The binder covered a helical face of its target, a CheC-like protein domain-containing protein from Thermococcus, together with parts of the neighbouring strands and loops. This surface mixed charged and polar side chains with hydrophobic ones. The binder was a nanobody (VHH) of 117 residues, numbered here sequentially along the chain, as is the target. No binding was measured, and every structure and effect described here is a computed prediction.

Target sequence: MRRVNLVRELLEIALRESLAKIDPSGKMELSEFRVISSSDLVIEGLLEGVSLVGFAIGEGPELIMAFDFENSSAIVSRLLKLKKTGILETYDIRDLMESLLREMGNVIAGQFASRLSNIMGYDLLPSVPFPIKTVDQLERILNFLGGGKRLPVFVGLVHDDHGSNLDVYIIPSAGFIEKLAEHPEPFRRTFRRSRGVEYAR

Starting design: QVQLQESGGGLVQPGGSLRLSCAASGSVSSILSTGWYRQAPGKQRELVAAIDRDGTTSYADSVKGRFTISRDNAKNTVYLQMNSLKPEDTAVYYCTALTKYYMKDYWGQGTQVTVSS

Predicted starting complex, target first:
């Protein structure tokens, strides 16, 4: 419990700093950051289907970061309107959503990976984006990351004033959770006492 | 690309044993984890057992103590030893592999296991 809460605070700050770097005007905001279990994520996938764009961070990988639009996102509504007027076909909407997630995710995952590299003192490079399209694939990834045990899944709700509302899933491996919980010095000096952001080279 | 070939399924009486094999070929060095799913008629697939590159194993609660997953690295083959089989173990068993690039899961064609008295 305490180790997960320390990791949650670190990941939340790292994500907020990444968003601030991407959008200095502050119009892109992390409005919620919470923890669910990997079992809860699988259950959601069984009920609603799975359509995520993922990024592996580190070579193990140490962490998977995955993205989806919130159901109520204004961008989804705009794309559906274009479909109604005949400008887009249904599969064009899904392709455009995935493309937007790949673009936005690449920028966010890149900054997030850079911040984690700085905190950990070694390179944690992001992969190219990949689709997560089935509950089976998601379950295999979660089982691997957890070594067969339940994992905490960190969920951020990223809101901007243009309506591009994202669900951001951050899923560290069990081993990486332990490493994150044991690195208080950069977290204490950089994040708890200062608004400044340091980047690893 | 990874190709998976299952073998070892069949008909067995309750309390019996079977050993499933999954031979991997292609880009086998990219495999992070190999596992077995099963799907009974009208039910969702469920993950039964997995073995990771570092040797870490995991099992569904319903099979712990009865099933053992193992790997022969020289043959690129993963085995599922199924002991004390029950009628509820009746399903099509699928070998799956999770690969490093794109976190993509590959699937075999499946092998039928039937446990009946």
């Amino acid at each position: 419990m305490r180790r997960v809460n320390l990791v949650r605070e670190l990941l939340e700050i790292a994500l907020r700093e990444s968003l601030a770097k991407i959008d200095p005007s502050g119009k892109m905001e992390l409005s919620e950051f919470r923890v669910i279990s990997s079992s809860d994520l699988v259950i959601e996938g069984l009920l609603e289907g799975v359509s995520l764009v993922g990024f592996a961070i580190g070579e193990g990988p140490e962490l998977i970061m995955a993205f989806d639009f919130e159901n109520s996102s204004a961008i989804v509504s705009r794309l559906l309107k274009l479909k109604k007027t005949g400008i887009l076909e249904t599969y064009d909407i899904r392709d455009l959503m995935e493309s937007l997630l790949r673009e936005m995710g690449n920028v966010i995952a890149g900054q997030f990976a850079s911040r984690l590299s700085n905190i950990m003192g070694y390179d944690l490079l992001p992969s190219v984006p990949f689709p997560i399209k089935t509950v089976d694939q998601l379950e295999r990834i979660l089982n691997f990351l957890g070594g067969g045990k339940r994992l905490p899944v960190f969920v951020g709700l990223v809101h901007d004033d243009h309506g591009s509302n994202l669900d951001v899933y951050i899923i560290p491996s069990a081993g990486f959770i332990e490493k994150l919980a044991e690195h208080p010095e950069p977290f204490r000096r950089t994040f708890r006492r200062s608004r400044g952001v340091e980047y690893a080279r | 690309q990874v190709q998976l070939q299952e073998s070892g399924g069949g008909l067995v009486q309750p309390g019996g044993s079977l050993r499933l094999s999954c031979a991997a070929s292609g880009s086998v060095s990219s495999i992070l984890s190999t596992g077995w799913y099963r799907q009974a008629p009208g039910k969702q697939r469920e993950l039964v057992a997995a073995i990771d590159r570092d040797g870490t194993t995991s099992y569904a609660d319903s099979v712990k103590g009865r099933f053992t997953i193992s790997r022969d690295n020289a043959k690129n083959t993963v085995y599922l030893q199924m002991n004390s089989l029950k009628p509820e173990d009746t399903a099509v068993y699928y070998c799956t592999a999770l690969t490093k690039y794109y976190m993509k899961d590959y699937w075999g064609q499946g092998t039928q296991v039937t446990v009946s008295s």

In the starting model, the nanobody's framework and its three complementarity-determining regions (CDRs) all met the target's helical stretch from Asp136 to Phe144. CDR3 also reached target Pro61 in a loop and target Ile64 and Phe130 in strands. A script chose the mutations, which were all in the binder, and each design was built on the best design so far and compared with it.

The first design carried p.Leu32Val, in CDR1, and ranked far worse than the start. Leu32 had rested against the ring of target Phe144, whereas the valine variant could not be placed on the target with confidence. Valine is also hydrophobic, but it is shorter and branches closer to the backbone, so it may have lacked the reach for this contact.

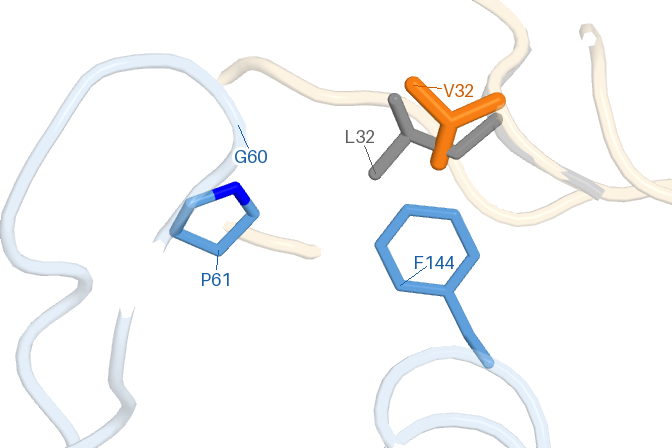
Close-up of p.Leu32Val with target Gly60, Pro61 and Phe144, showing the old side chain in gray, the new one in orange and the target's residues in blue. The close-ups each come from a single predicted structure, whose polar contacts are dashed; a bond that most other predictions lack is treated as absent in the text.

With p.Ser58Tyr/p.Leu98Gln, the design ranked far worse, and no reliable complex was predicted. Ser58 in CDR2 had formed a hydrogen bond with target Asn143, and Leu98 in CDR3 had lain against target Arg140, Ile141 and Phe144. A bulky ring in place of a small hydrogen-bonding group could have been harmful, as could a polar amide on a largely hydrophobic patch. The two effects were not separated.

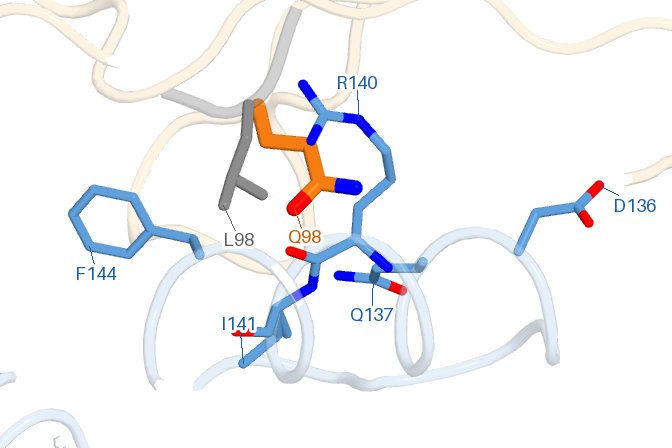
Close-up of p.Leu98Gln with target Asp136, Gln137, Arg140, Ile141 and Phe144.

The pair p.Ser33Phe/p.Ala50Tyr ranked far worse. Ser33 in CDR1 had hydrogen-bonded to target Arg140 through both backbone and side chain, while Ala50 in CDR2 had only grazed target Arg140 and Asn143. The variant had no dependable position on the target. Two aromatic rings may have crowded a space that had held small residues, and phenylalanine also lacks the serine's hydroxyl. The starting design remained the best so far.

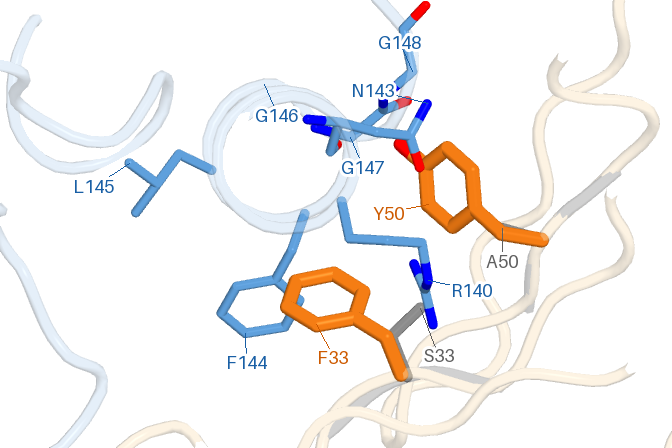
Close-up of p.Ser33Phe/p.Ala50Tyr with target Arg140 and the stretch from Asn143 to Gly148.

The CDR3 mutation p.Lys104Gln ranked better and was carried forward. Both the lysine and the glutamine made only marginal contact with target Gln137, so the local contacts did not explain the gain. Elsewhere, binder Ser58 came to lie against target Gly148 and binder Thr96 against target Arg140. Removing a positive charge at the edge of the interface may have let the nanobody settle a little differently.

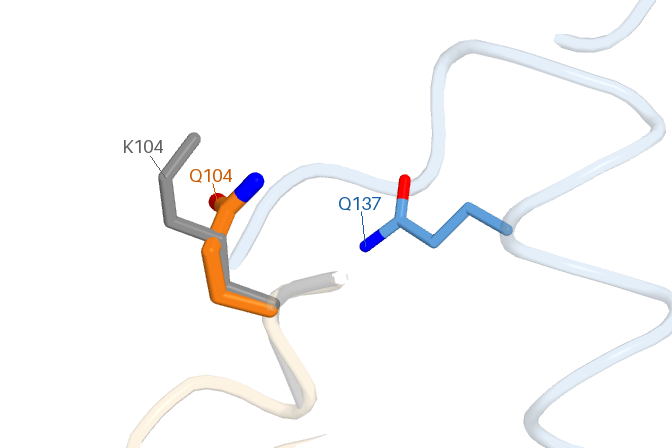
Close-up of p.Lys104Gln with target Gln137.

A design with p.Leu32Asp ranked far worse than the new best. The leucine's contact with target Phe144 gave way to an uncertain placement of the whole binder. A short, charged side chain is a poor partner for the face of an aromatic ring. Since valine had fared badly too, this position probably needed both the length and the hydrophobicity of leucine.

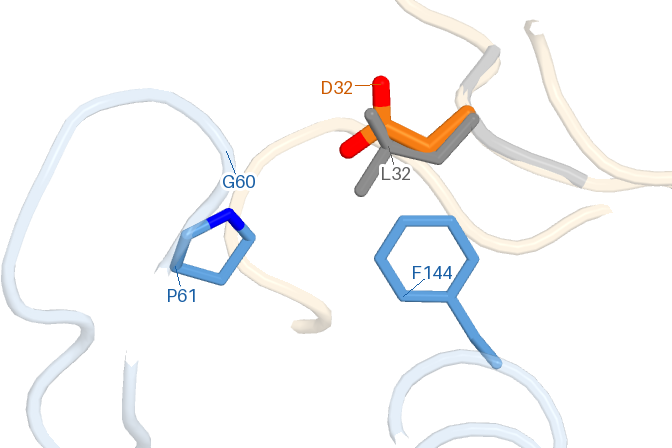
Close-up of p.Leu32Asp with target Gly60, Pro61 and Phe144.

Introducing p.Thr96Pro, at the base of CDR3, gave a design that ranked far worse and had no trustworthy docked structure. Thr96 had been in contact with target Arg140, and in the starting model had hydrogen-bonded to it. Proline has neither a hydroxyl nor a backbone amide hydrogen, so it may have both weakened this contact and distorted the strand leading into the loop.

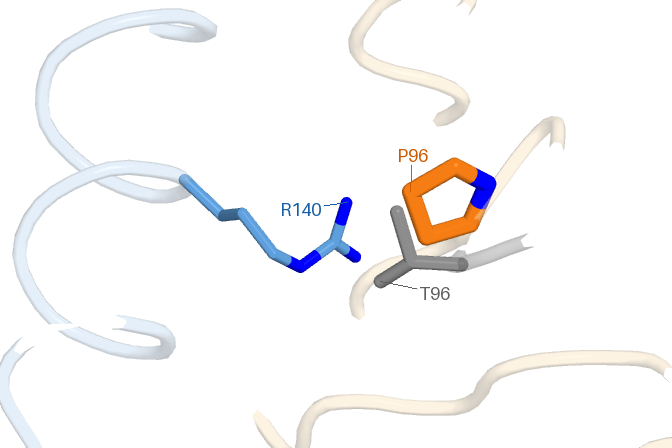
Close-up of p.Thr96Pro with target Arg140.

Two adjacent CDR3 mutations, p.Tyr101Glu/p.Tyr102Arg, together ranked better, and both were kept alongside Gln104. Position 101 made no consistent contact with the target as either tyrosine or glutamate. Arg102 lay against target Phe130, as Tyr102 had done. Arginine can meet an aromatic ring with its aliphatic stem or its flat, charged tip, which may be why the contact survived. The unchanged contacts did not account for the improvement, however, and neither mutation could be credited alone.

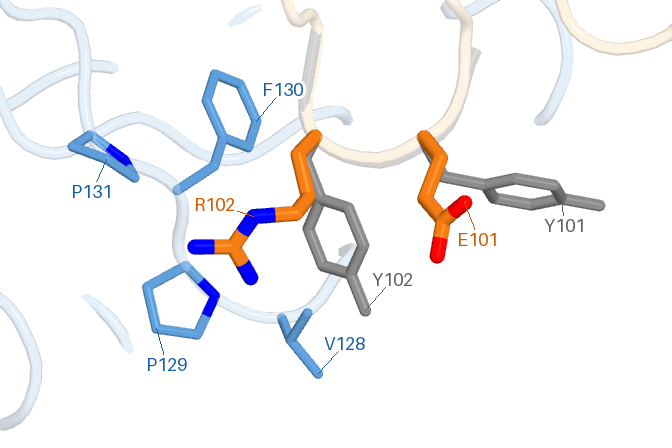
Close-up of p.Tyr101Glu/p.Tyr102Arg with target Val128, Pro129, Phe130 and Pro131.

For p.Lys100Asn, also in CDR3, the ranking was about the same, and the lysine was retained. Lys100 had formed a salt bridge with target Glu59 and a hydrogen bond to that residue's backbone. The shorter, neutral asparagine made no lasting contact. These interactions with a target loop therefore appeared to add little, perhaps because exposed charges are already well satisfied by water.

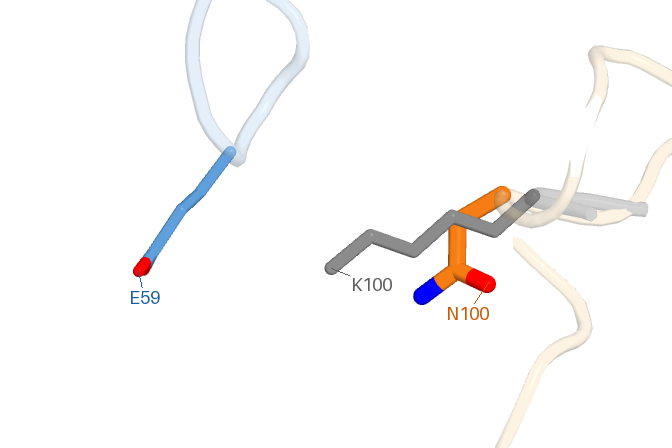
Close-up of p.Lys100Asn with target Glu59.

The combination p.Ser33Glu/p.Ala50Tyr ranked worse. Glu33 replaced the serine's hydrogen bonds to target Arg140 with a salt bridge and also touched target Phe144. Tyr50 pressed against target Arg140, where the alanine had only brushed target Asn143. The binder shifted, bringing its Leu32, Arg53 and Lys100 into new contacts with target Pro61, the Glu59 backbone and Ala56, respectively.

In the shifted complex, framework Arg45 lost its salt bridge with target Asp136, and framework Tyr37 and Leu47 lost their packing against target Arg140 and Asn143. The larger side chains seemed to have gained contacts at the framework's expense. Tyr50 was common to both designs that altered Ser33, but neither position was tested alone.

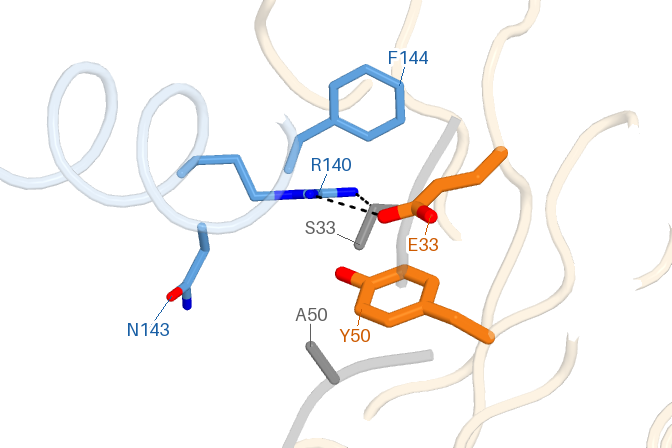
Close-up of p.Ser33Glu/p.Ala50Tyr with target Arg140, Asn143 and Phe144.

With p.Asp105Leu in CDR3, the design ranked better and became the best so far. Asp105 had touched only target Gln137, whereas Leu105 lay across target Asp136, Gln137 and Arg140. Framework Tyr37 gained contact with target Asp136 and framework Leu47 with target Arg140, although binder Leu98 lost its contact with that arginine. Leucine probably suited the site because it covered the carbon-rich stems of these polar side chains and removed a negative charge from beside target Asp136.

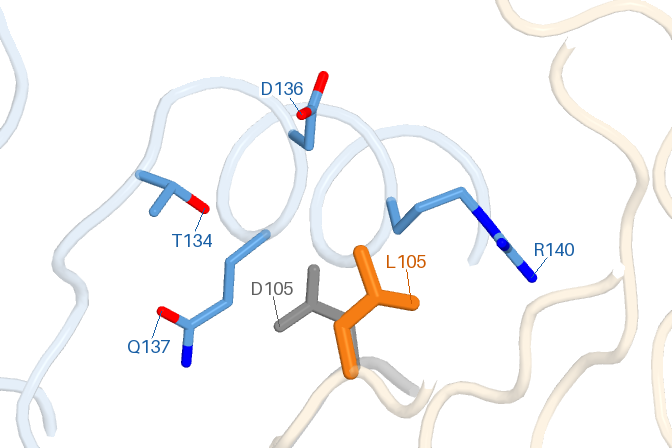
Close-up of p.Asp105Leu with target Thr134, Asp136, Gln137 and Arg140.

The CDR2 mutation p.Asp52Ala left the ranking essentially unchanged and was not adopted. Alanine sat against target Phe144 just as the aspartate had. This suggested that the contact depended on the part of the residue nearest the backbone and that the carboxylate contributed little.

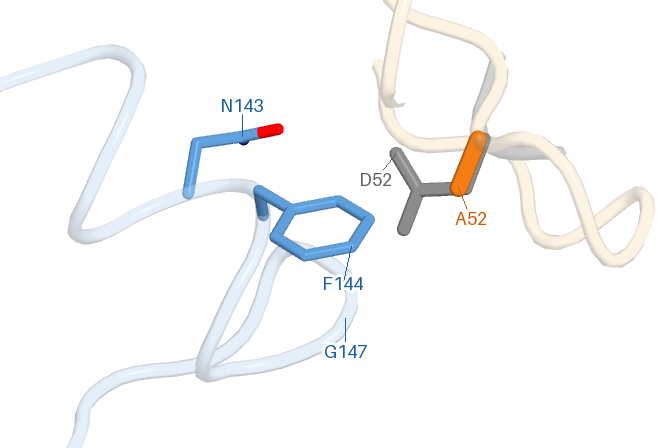
Close-up of p.Asp52Ala with target Asn143, Phe144 and Gly147.

The design bearing p.Met103Gly ranked far worse. Met103 in CDR3 had nestled among target Pro61, Ile64, Phe130 and Ile141, with its backbone hydrogen-bonded to target Gln137. With glycine, no credible binding position emerged. Removing the side chain would leave this hydrophobic pocket empty and make the loop more flexible, and either could have cost the binder an anchor.

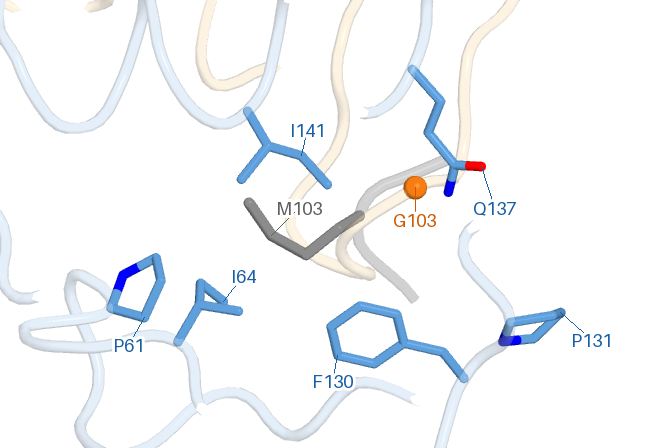
Close-up of p.Met103Gly with target Pro61, Ile64, Phe130, Gln137 and Ile141.

When p.Leu105Phe was introduced, the design ranked far worse. Phe105 touched the same target residues as the leucine, Asp136, Gln137 and Arg140, and binder Arg102 gained a contact with target Val128. However, framework Tyr37 lost both its hydrogen bond to target Glu139 and its packing against target Arg140. The larger, rigid ring may have disturbed the neighbouring framework contacts, which implied that size mattered here as well as hydrophobicity.

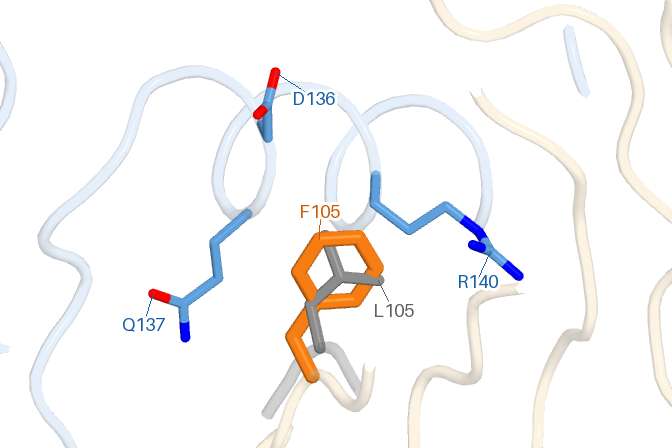
Close-up of p.Leu105Phe with target Asp136, Gln137 and Arg140.

The mutation p.Met103His ranked far worse, leaving the binder without a well-defined place on the target. Unlike glycine, histidine offered bulk to the pocket formed by target Pro61, Ile64, Phe130 and Ile141, but as a rigid, polar ring. Taken together, the two substitutions suggested that the pocket called for a flexible hydrophobic chain like that of methionine.

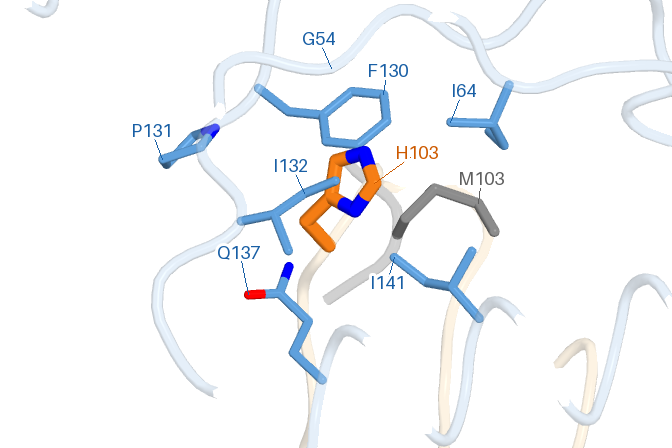
Close-up of p.Met103His with target Ile64, Phe130, Pro131, Gln137 and Ile141.

Tested on its own, p.Leu98Tyr ranked far worse. In the best design so far, Leu98 fitted against target Ile141 and Phe144, and the tyrosine variant produced no convincing complex. Although an aromatic ring can pair well with phenylalanine, tyrosine is longer than leucine and ends in a polar hydroxyl, and it may not have fitted the space available.

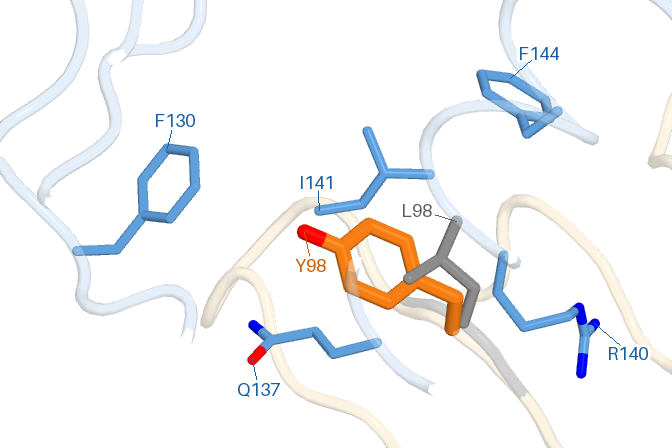
Close-up of p.Leu98Tyr with target Phe130, Gln137, Arg140, Ile141 and Phe144.

In CDR1, p.Thr34Met ranked about level with the best design so far, so the threonine stayed. Both residues merely skimmed target Arg140. The longer, more hydrophobic side chain found no additional partner, consistent with a position that had little part in the interface.

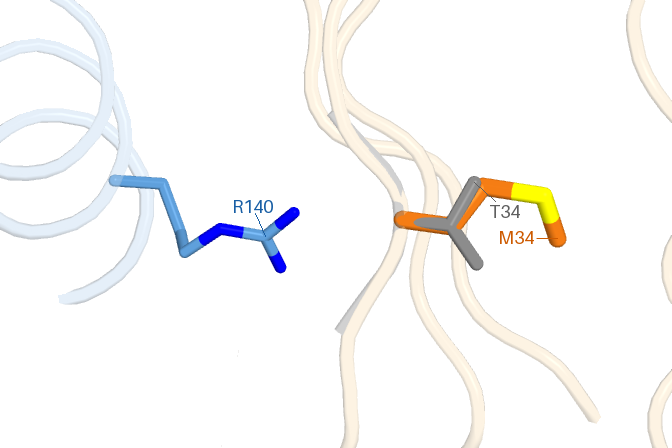
Close-up of p.Thr34Met with target Arg140.

The p.Leu105Pro design ranked far worse. The binder adopted a different orientation, in which Pro105 touched target Glu59 instead of target Asp136, Gln137 and Arg140. Proline restricts the backbone and has little reach, so it may have reshaped the end of CDR3 while giving up the leucine's packing along the helix.

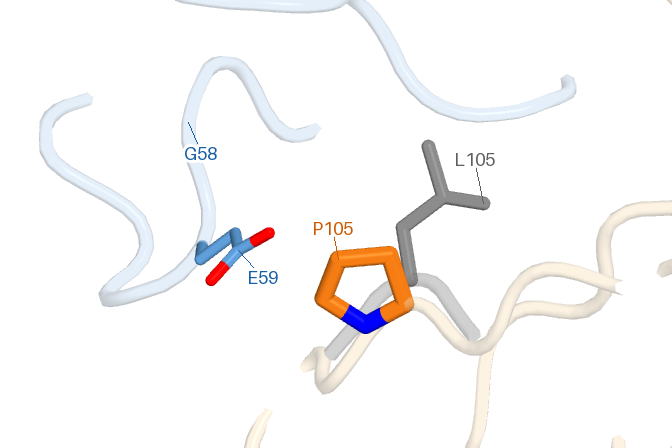
Close-up of p.Leu105Pro with target Gly58 and Glu59.

A design containing p.Leu98Asp ranked far worse, and its placement on the target was unresolved. The mutation put a short, charged side chain where leucine had met target Ile141 and Phe144, and burying a carboxylate there would be costly. Together with the tyrosine result, and the glutamine result from a paired design, this pointed to a need for a medium-sized, nonpolar side chain.

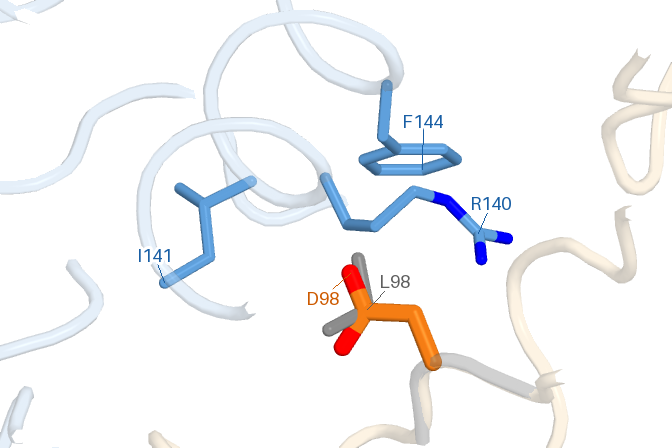
Close-up of p.Leu98Asp with target Arg140, Ile141 and Phe144.

The best design overall carried p.Tyr101Glu/p.Tyr102Arg/p.Lys104Gln/p.Asp105Leu, all in CDR3. It ranked far better than the starting design, and its interface was predicted with confidence.

Final design: QVQLQESGGGLVQPGGSLRLSCAASGSVSSILSTGWYRQAPGKQRELVAAIDRDGTTSYADSVKGRFTISRDNAKNTVYLQMNSLKPEDTAVYYCTALTKERMQLYWGQGTQVTVSS

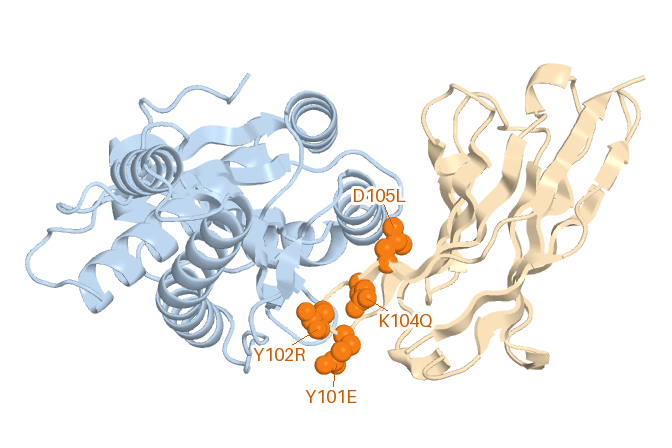
The whole final complex, with the target in pale blue, the binder in pale orange and the side chains that differ from the start as orange spheres.

The predictions favored a binder that met this target's hydrophobic sites with aliphatic side chains of closely matched size. These were binder Met103 in the pocket of target Pro61, Ile64, Phe130 and Ile141, binder Leu98 against target Ile141 and Phe144, binder Leu32 against target Phe144, and binder Leu105 along target Asp136, Gln137 and Arg140.

Around these, the preferred models kept small hydroxyl-bearing residues: binder Ser33 and Thr96 at target Arg140, and binder Ser58 at target Asn143, although the serines were changed only in pairs with other mutations. They also kept framework Tyr37 bonded to target Glu139, framework Arg45 paired with target Asp136, and framework Leu47 against target Arg140 and Asn143. At the margin, glutamine was preferred to lysine at binder position 104, and Glu101 with Arg102 was preferred to two tyrosines. Binder positions 34, 52 and 100 each tolerated the one substitution tried.

The predictions disfavored shorter, polar or aromatic replacements at the binder's hydrophobic anchors, proline at positions 96 and 105, and added bulk at positions 33 and 50 together. New contacts were not favored when they came with the loss of the framework's hold on the target helix.